A minibinder for a putative manganese-dependent inorganic pyrophosphatase

The starting design was an 80-residue helical minibinder that laid its first two helices against a largely helical surface of the target, a putative manganese-dependent inorganic pyrophosphatase from Ruegeria. All structures and binding outcomes here were computed, and none came from an experiment.

Target sequence: MRVSDYMTRTVVSLTRDTEILRALHLMHEHDISNAPVVDEEGTLIGILSDRDCIRGVIQGTYHSEFAGLVSDFMSGEVETVGPDDGLIEATRRLMDLPHRLYPVVAGGDLVGVISRRDIISALTEKWQWSS

Starting design: DDNWKIFVKSILFLLDLQEIVKDDPEQVKIVNEEAKEYLKELQKLADDDDVDVDFFRKVVKVFIKKLLKKLKENLKKKKQ

Predicted starting complex, target first:
């Protein structure tokens, strides 16, 4: 069982130049609490939470100022998994982390995401098939 | 801990248990049947943030105790 067998390949991502209010709206539209941040090459450069967006909006909007960019609030150190990683080993590592969505990275490039729901579906798959 | 973590830990335990009993078809059947019932009943609770963590932990414990009891009873029948 590999991460790539169960990851979501169609990824909602942000750029560093996305305004925080737009980022928050995008996350709300897609019902996600975190989004990876990529550069023009598709390289993973950070992760941003809806809570980070909310803090930025409150700080900026209060003073009638520009709320800031994704790059102003994103975390640059991101816990990731590889597409060739064993799913069970990856799950054991991810259980101690606070996020609900984890970027899948190959050679620095974002190639997918794996969610808590993806993990449950993968781990329970054998009980969905009679053999 | 949250409900998701408790649920995932229990699923990993079920996978380990299935490997332990892999050479006994009756015990494999018991584990698989109980795992299907467990998922049917508890998966929605694990995804529900409003479900109390201590309550969910107790429910998972009850299921695990029930499963282990069934496996123990199966072993006793084979010895008799």
């Amino acid at each position: 069982m590999r991460v790539s067998d169960y990851m979501t390949r169609t990824v909602v991502s942000l750029t560093r130049d996305t305004e925080i209010l737009r980022a928050l709206h995008l996350m709300h539209e897609h019902d996600i609490s975190n989004a990876p941040v990529v550069d023009e090459e598709g390289t993973l450069i950070g992760i941003l939470s809806d809570r980070d967006c909310i803090r930025g909006v409150i700080q900026g909007t209060y003073h009638s100022e520009f709320a800031g960019l994704v790059s102003d609030f994103m975390s640059g150190e991101v816990e990731t998994v590889g597409p060739d990683d064993g799913l069970i080993e990856a799950t054991r590592r991810l259980m101690d982390l606070p996020h609900r969505l984890y970027p899948v990275v190959a050679g620095g490039d974002l190639v997918g995401v794996i969610s808590r729901r993806d993990i449950i579906s993968a781990l329970t798959e054998k009980w969905q098939w009679s053999s | 801990d949250d409900n998701w973590k408790i649920f995932v830990k229990s699923i990993l335990f079920l996978l380990d248990l299935q490997e332990i009993v892999k050479d006994d078809p009756e015990q494999v059947k018991i584990v698989n049947e109980e795992a299907k019932e467990y998922l049917k009943e508890l998966q929605k609770l694990a995804d529900d943030d409003d479900v109390d963590v201590d309550f969910f932990r107790k429910v998972v414990k009850v299921f695990i105790k029930k499963l282990l009891k069934k496996l123990k009873e199966n072993l006793k029948k084979k010895k008799q």

On the binder's first helix, Trp4, Phe7, Val8, Ile11 and Leu12 covered a nonpolar patch formed by target Met95, Ile119, Ile120 and Leu123. Binder Leu14 and Leu15, with Asn32, Ala35, Lys36 and Leu39 from the second helix, surrounded target Trp127. At the edges, binder Gln18 hydrogen-bonded to target Lys126, and binder Asp2 and Asp49 formed salt bridges with target Arg116 and Arg100, respectively. Every replacement below was made in the binder, starting from the running best and judged against it.

Round 1. With tryptophan 4 changed to tyrosine and lysine 5 to alanine, the design was predicted to bind far worse. Trp4 had rested against target Met95, Arg116, Ile119 and Ile120 and hydrogen-bonded to the Arg116 backbone, while Lys5 lay near that arginine's like charge. The variant could not be placed reliably. A tyrosine hydroxyl may suit this mostly nonpolar site poorly, but its effect was not separated from that of Ala5.

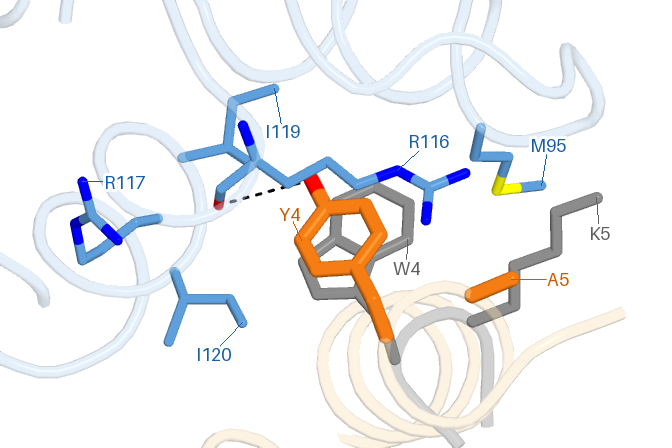
Tryptophan 4 to tyrosine and lysine 5 to alanine near target Met95, Arg116, Ile119 and Ile120, with old side chains gray, new ones orange and target residues blue. In every panel, a dashed line is a polar contact in that particular model; the discussion ignores those that don't recur across predictions.

Round 2. Changing lysine 9 to serine and aspartate 16 to glutamate strengthened the modelled interaction. Lys9 had leaned on target Met95, which Ser9 only grazed, and Glu16 gave up a marginal contact with target Arg92. Binder Lys5 no longer sat close to target Arg116, which may have eased repulsion, although the contacts gave no firm explanation. This variant became the running best.

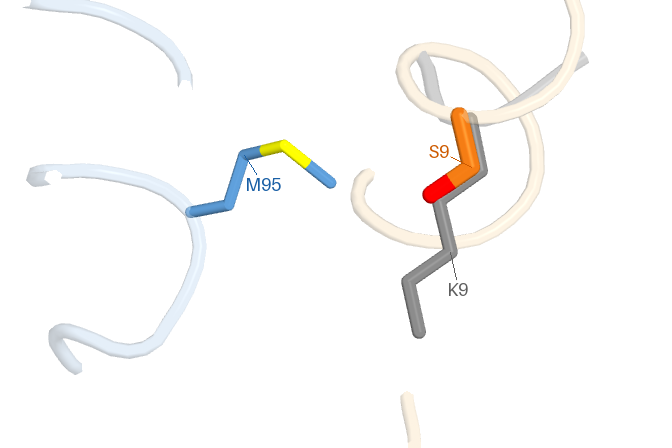
Lysine 9 to serine beside target Met95.

Round 3. Alanine 35 to phenylalanine, together with leucine 39 to glycine, was computed to be highly unfavorable. Both original residues had touched target Trp127, and Leu39 also reached Thr124 and Trp129. No dependable binding mode emerged. Phenylalanine may have crowded the tryptophan, while glycine removed a nonpolar side chain and tends to destabilize helices.

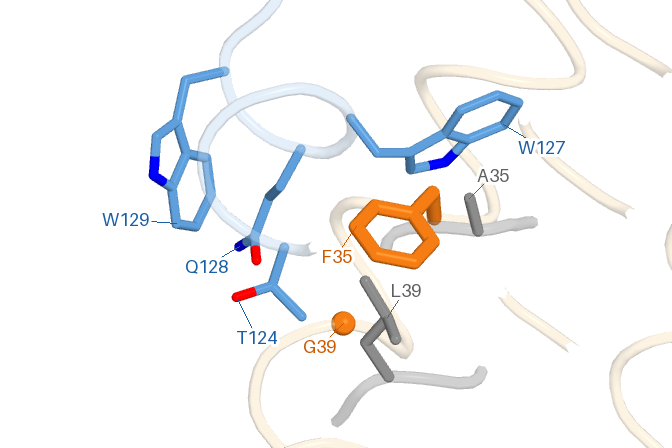
Alanine 35 to phenylalanine and leucine 39 to glycine near target Thr124, Trp127 and Trp129.

Round 4. The combination of aspartate 2 to glutamate, leucine 14 to isoleucine and leucine 39 to tyrosine was predicted to bind much worse. Glu2 lost the salt bridge to target Arg116. Ile14 and Tyr39 still met target Trp127, but the hydrogen bonds from binder Gln18 to Lys126 and binder Asn32 to Trp127 disappeared. The bulkier tyrosine may have disturbed the fit around the tryptophan.

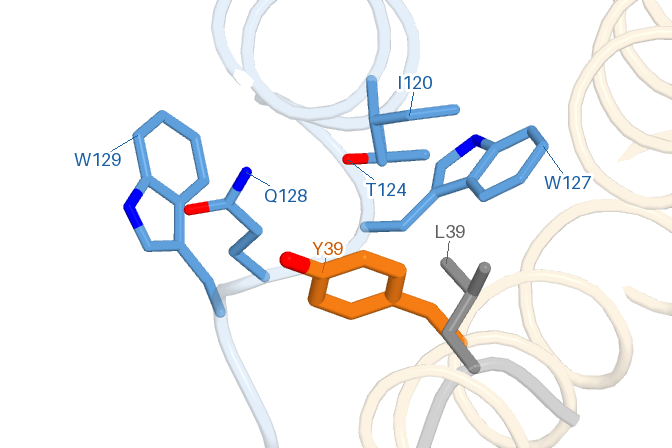
Leucine 39 to tyrosine near target Thr124, Trp127, Gln128 and Trp129.

Round 5. Phenylalanine 7 to glutamate, isoleucine 11 to lysine and lysine 36 to methionine were together expected to hurt badly. The original residues had contacted target Ile120, Leu123 and Thr124, and Trp127, in that order, and the variant's position was uncertain. Burying charges at positions 7 and 11 would probably be costly, because charged groups must shed water to enter a nonpolar patch.

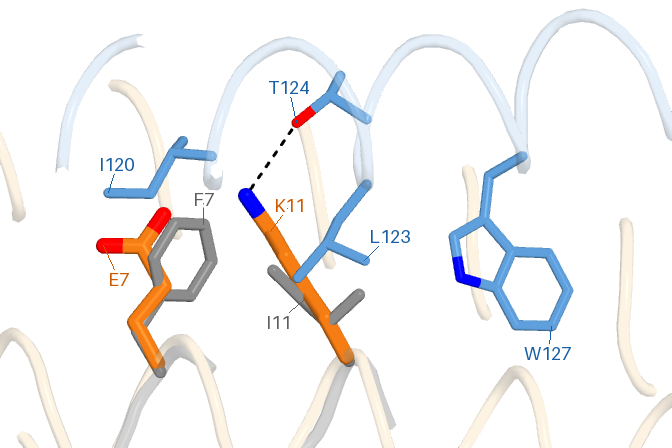
Phenylalanine 7 to glutamate and isoleucine 11 to lysine near target Ile120, Leu123 and Thr124.

Round 6. The modelled interaction became far weaker with phenylalanine 7 to glutamate, leucine 14 to glycine and glutamine 18 to arginine. No trustworthy complex was obtained. The replacements removed nonpolar side chains that had covered target Ile120 and Trp127, and put a positive charge where Gln18 had hydrogen-bonded to target Lys126. Any of these could have contributed.

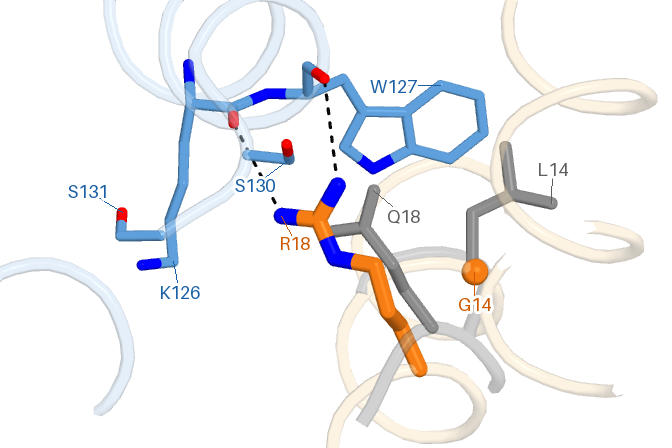
Leucine 14 to glycine and glutamine 18 to arginine near target Lys126 and Trp127.

Round 7. A variant carrying tryptophan 4 to methionine, asparagine 32 to leucine and glutamine 43 to leucine was predicted to bind far worse. It had no well-defined position on the target. Methionine lacks the flat ring that had lain between target Met95 and Ile120, and leucine cannot supply Asn32's hydrogen bond to target Trp127. Gln43 had held no lasting contact.

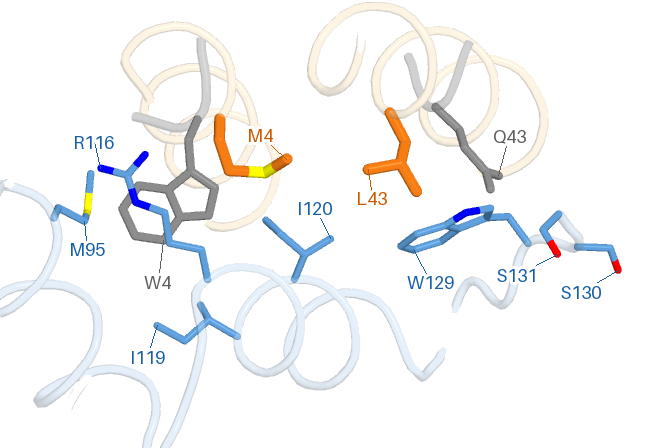
Tryptophan 4 to methionine and glutamine 43 to leucine, with the variant laid onto the earlier design's pose and target Met95, Arg116, Ile120 and Trp129 drawn.

Round 8. Leucine 39 to arginine with glutamine 43 to glutamate was computed to be very unfavorable. The complex could not be modelled with confidence. Since Gln43 had no stable partner, the likelier cause was the long, charged arginine in the space Leu39 had filled against target Thr124, Trp127 and Trp129.

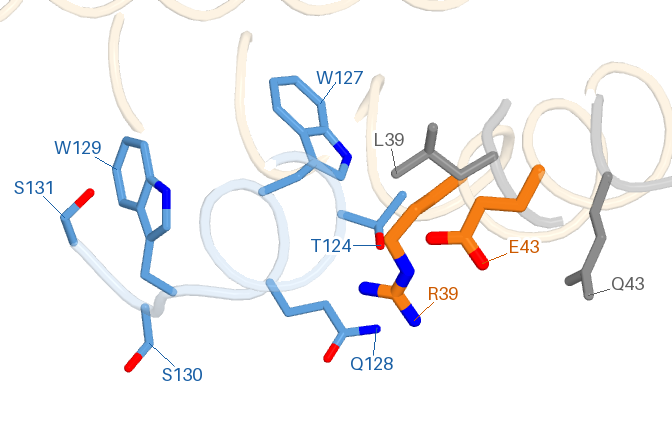
Leucine 39 to arginine and glutamine 43 to glutamate near target Thr124, Trp127 and Trp129.

Round 9. Replacing isoleucine 11 with asparagine and asparagine 32 with leucine greatly weakened the modelled interaction. Asn11 hydrogen-bonded to target Trp127, while Leu32 touched that ring without the former hydrogen bond. Binder Leu12 and Leu15 lost target Leu123, and positions 11 and 39 lost target Thr124. New contacts elsewhere apparently did not make up for the loosened center.

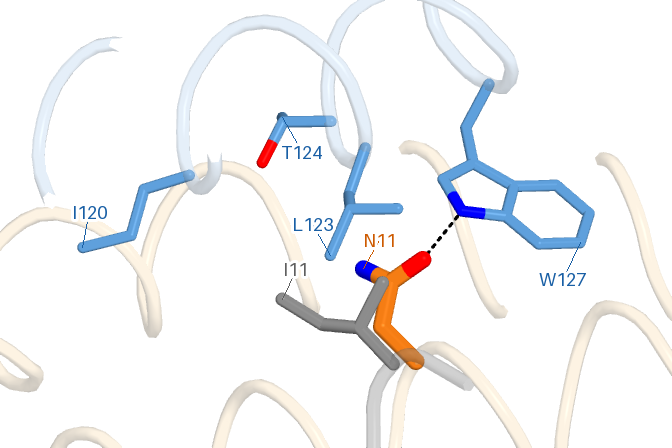
Isoleucine 11 to asparagine near target Ile120, Leu123, Thr124 and Trp127.

Round 10. Phenylalanine 7 to methionine plus alanine 35 to serine was expected to hurt severely. The model settled on no reliable arrangement. Although both replacements were modest, one took an aromatic ring away from target Ile120 and the other brought a hydroxyl to a nonpolar contact with target Trp127.

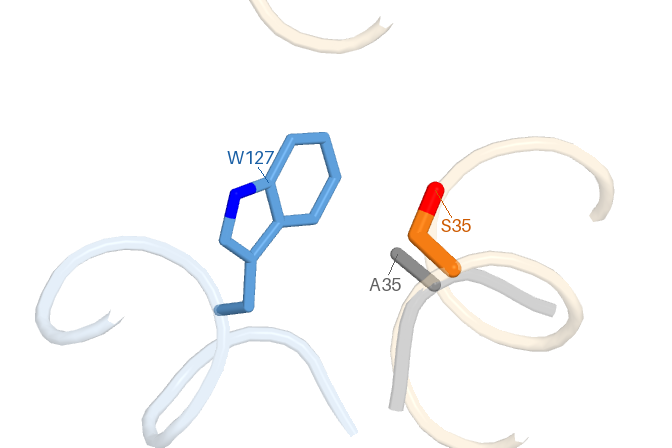
Alanine 35 to serine beside target Trp127.

Round 11. After leucine 12 to valine and leucine 39 to glutamate, the design was predicted to bind much worse. Its placement was again doubtful. Valine may have been too short to reach target Arg92 and Leu123 as Leu12 had, and glutamate, like arginine before it, put a charge into the nonpolar contact with target Trp127.

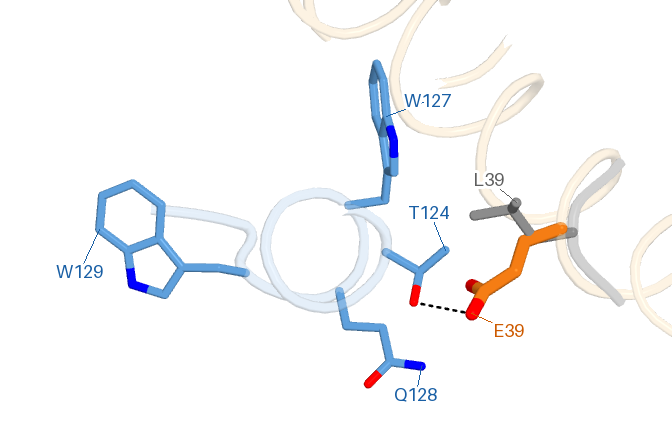
Leucine 39 to glutamate near target Thr124, Trp127 and Trp129.

Round 12. Leucine 45 to tyrosine, alanine 46 to tryptophan and lysine 61 to asparagine were jointly computed to be favorable. Ala46 had made no regular contact, whereas Trp46 lay against target Arg116, Arg117 and Ile120, and binder Asp47 gained salt bridges to target Arg100 and Arg117. Positions 45 and 61 stayed uninvolved, and binder Val8 and Leu15 lost contact with target Met95 and Lys126, respectively. An indole ring suits both arginine and nonpolar neighbors, making Trp46 a plausible contributor, though it was not tested alone. All three replacements were carried forward.

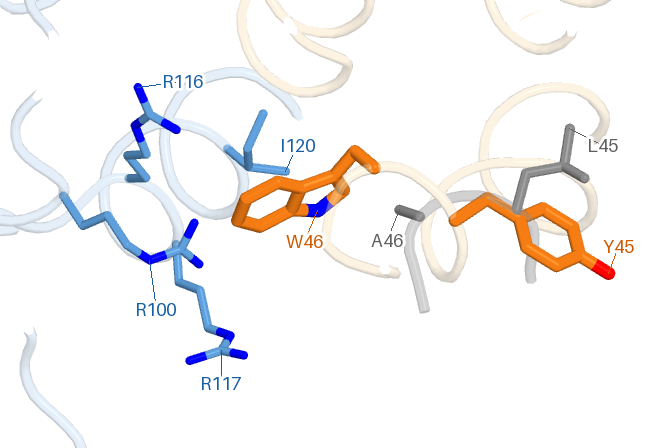
Alanine 46 to tryptophan and leucine 45 to tyrosine near target Arg100, Arg116, Arg117 and Ile120.

Round 13. Lysine 5 to tyrosine, glutamine 18 to leucine and lysine 36 to tyrosine left the modelled interaction about the same. Tyr5 traded a salt bridge with target Asp96 for nonbonded contact with Met95 and Asp96. Leu18 lost the hydrogen bond to target Lys126 but touched both it and Trp127, while Tyr36 kept only target Trp129. Gains and losses may have cancelled, and the running best was unchanged.

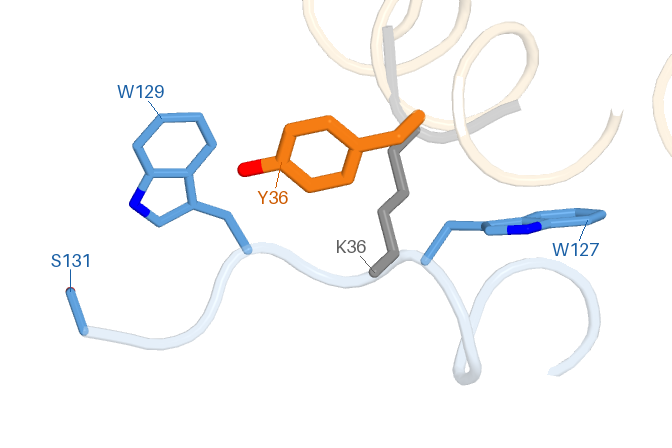
Lysine 36 to tyrosine near target Trp127 and Trp129.

Round 14. With tryptophan 4 to phenylalanine and isoleucine 11 to leucine, the design was predicted to bind better. Phe4 retained target Met95, Arg116, Ile119 and Ile120 without the backbone hydrogen bond, suggesting that this bond was dispensable. Leu11 kept target Leu123 and Thr124 but left Ile120, and binder Val8 shifted from Ile120 to Met95. The fully nonpolar pair may have fitted more comfortably, though the contacts did not show why. Both entered the running best.

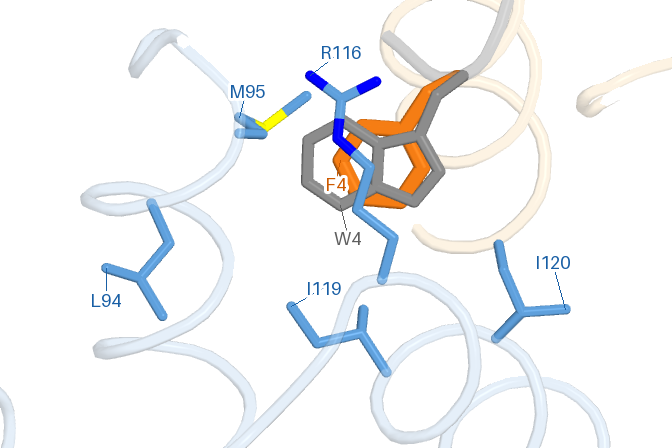
Tryptophan 4 to phenylalanine among target Met95, Arg116, Ile119 and Ile120.

Round 15. Glutamine 18 to arginine with glutamine 43 to lysine was computed to be unfavorable. Arg18 reached target Trp127, but exchanged the hydrogen bond to target Lys126 for a close approach of like charges. Lys43 gained a hydrogen bond to target Thr124, and binder Lys36 lost Trp127. Repulsion at position 18 was a likely cause.

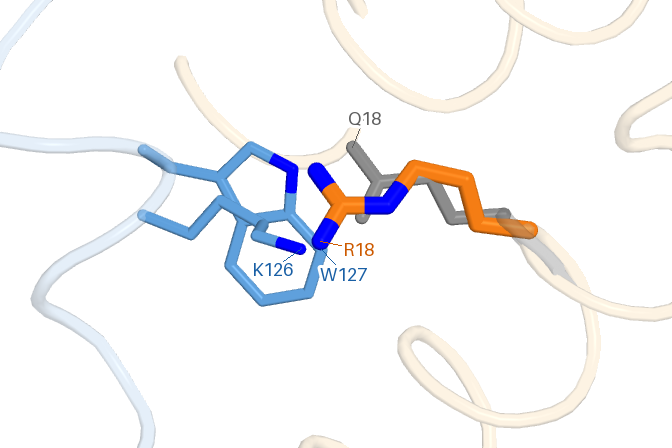
Glutamine 18 to arginine near target Lys126 and Trp127.

Round 16. The modelled interaction weakened sharply with aspartate 2 to glutamine, leucine 11 to histidine and leucine 15 to tyrosine. No credible pose remained. Glutamine lacks the charge that had paired with target Arg116, and the rigid, partly polar rings may have fitted poorly where the leucines had met target Leu123, Thr124, Lys126 and Trp127.

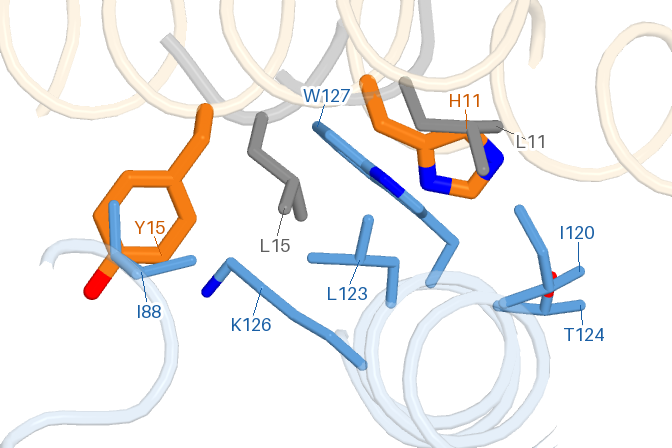
Leucine 11 to histidine and leucine 15 to tyrosine near target Leu123, Thr124, Lys126 and Trp127.

Round 17. Leucine 39 to valine and glutamine 43 to asparagine were expected neither to help nor to hurt appreciably. Val39 preserved the contacts with target Thr124 and Trp127, and Asn43, like Gln43, only brushed the surface. Position 39 thus appeared to tolerate a smaller aliphatic side chain. Neither replacement was kept.

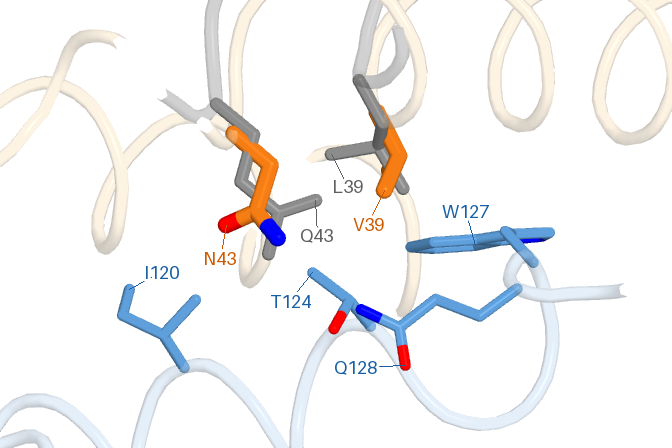
Leucine 39 to valine and glutamine 43 to asparagine near target Ile120, Thr124, Trp127 and Gln128.

Round 18. Glutamine 18 to arginine, paired with valine 60 to isoleucine, was predicted to bind worse. Arg18 again lost the hydrogen bond and placed its charge near target Lys126, while position 60, on the third helix, stayed out of the interface. A similar result with a different accompanying replacement strengthened the case for repulsion.

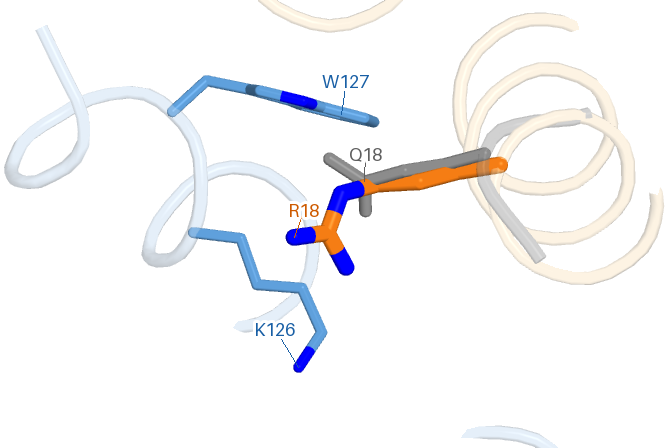
Glutamine 18 to arginine beside target Lys126 and Trp127.

Round 19. Phenylalanine 7 to methionine with leucine 15 to lysine was computed to be strongly unfavorable. Met7 still touched target Ile120, and Lys15 met target Leu123 and Trp127 but no longer Lys126. Binder Phe4 lost target Met95 and Ile119, and Gln18 lost its hydrogen bond. Both ends of the first helix seemed to be disturbed, perhaps by the missing ring, the added charge or both.

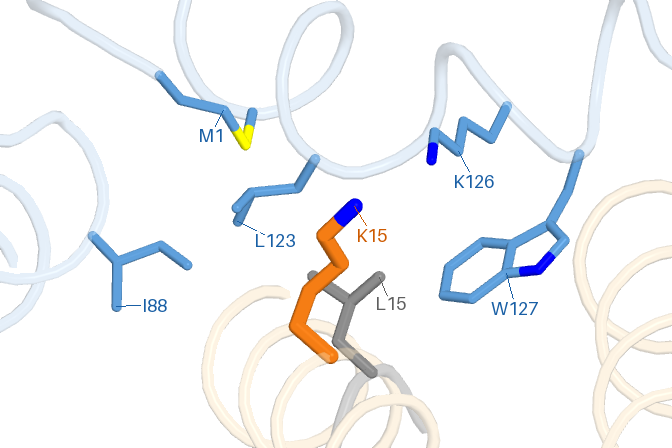
Leucine 15 to lysine near target Leu123, Lys126 and Trp127.

The best design overall came from round 14. It carried Phe4, Ser9, Leu11, Glu16, Tyr45, Trp46 and Asn61 from rounds 2, 12 and 14, and was predicted to bind far better than the starting design, with a confidently modelled interface.

Final design: DDNFKIFVSSLLFLLELQEIVKDDPEQVKIVNEEAKEYLKELQKYWDDDDVDVDFFRKVVNVFIKKLLKKLKENLKKKKQ

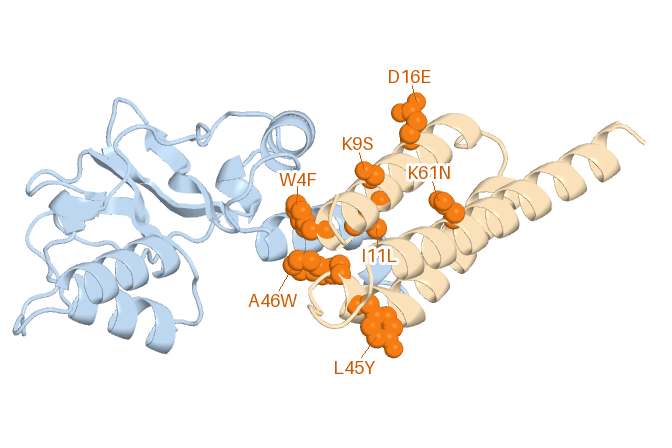
The final complex, with the target pale blue, the binder pale orange and side chains that differ from the start as orange spheres.

The predictions favored a nonpolar first helix over target Met95, Ile119, Ile120 and Leu123, with phenylalanine at binder positions 4 and 7, valine at 8 and leucine at 11 and 12. Around target Trp127, they favored leucine at 14 and 15, a hydrogen-bonding asparagine at 32, alanine at 35 and leucine or valine at 39. Near target Arg100, Arg116 and Arg117, the best design placed tryptophan at 46 and aspartates at 2 and 47. Position 18, facing target Lys126, fared best with an uncharged side chain. The predictions argued against arginine there, against charged or polar groups at 7, 11, 15 and 39, and against glycine or added bulk at 14, 35 and 39 where these were tried. Because replacements were always tested in combination, each single-position preference remained an inference.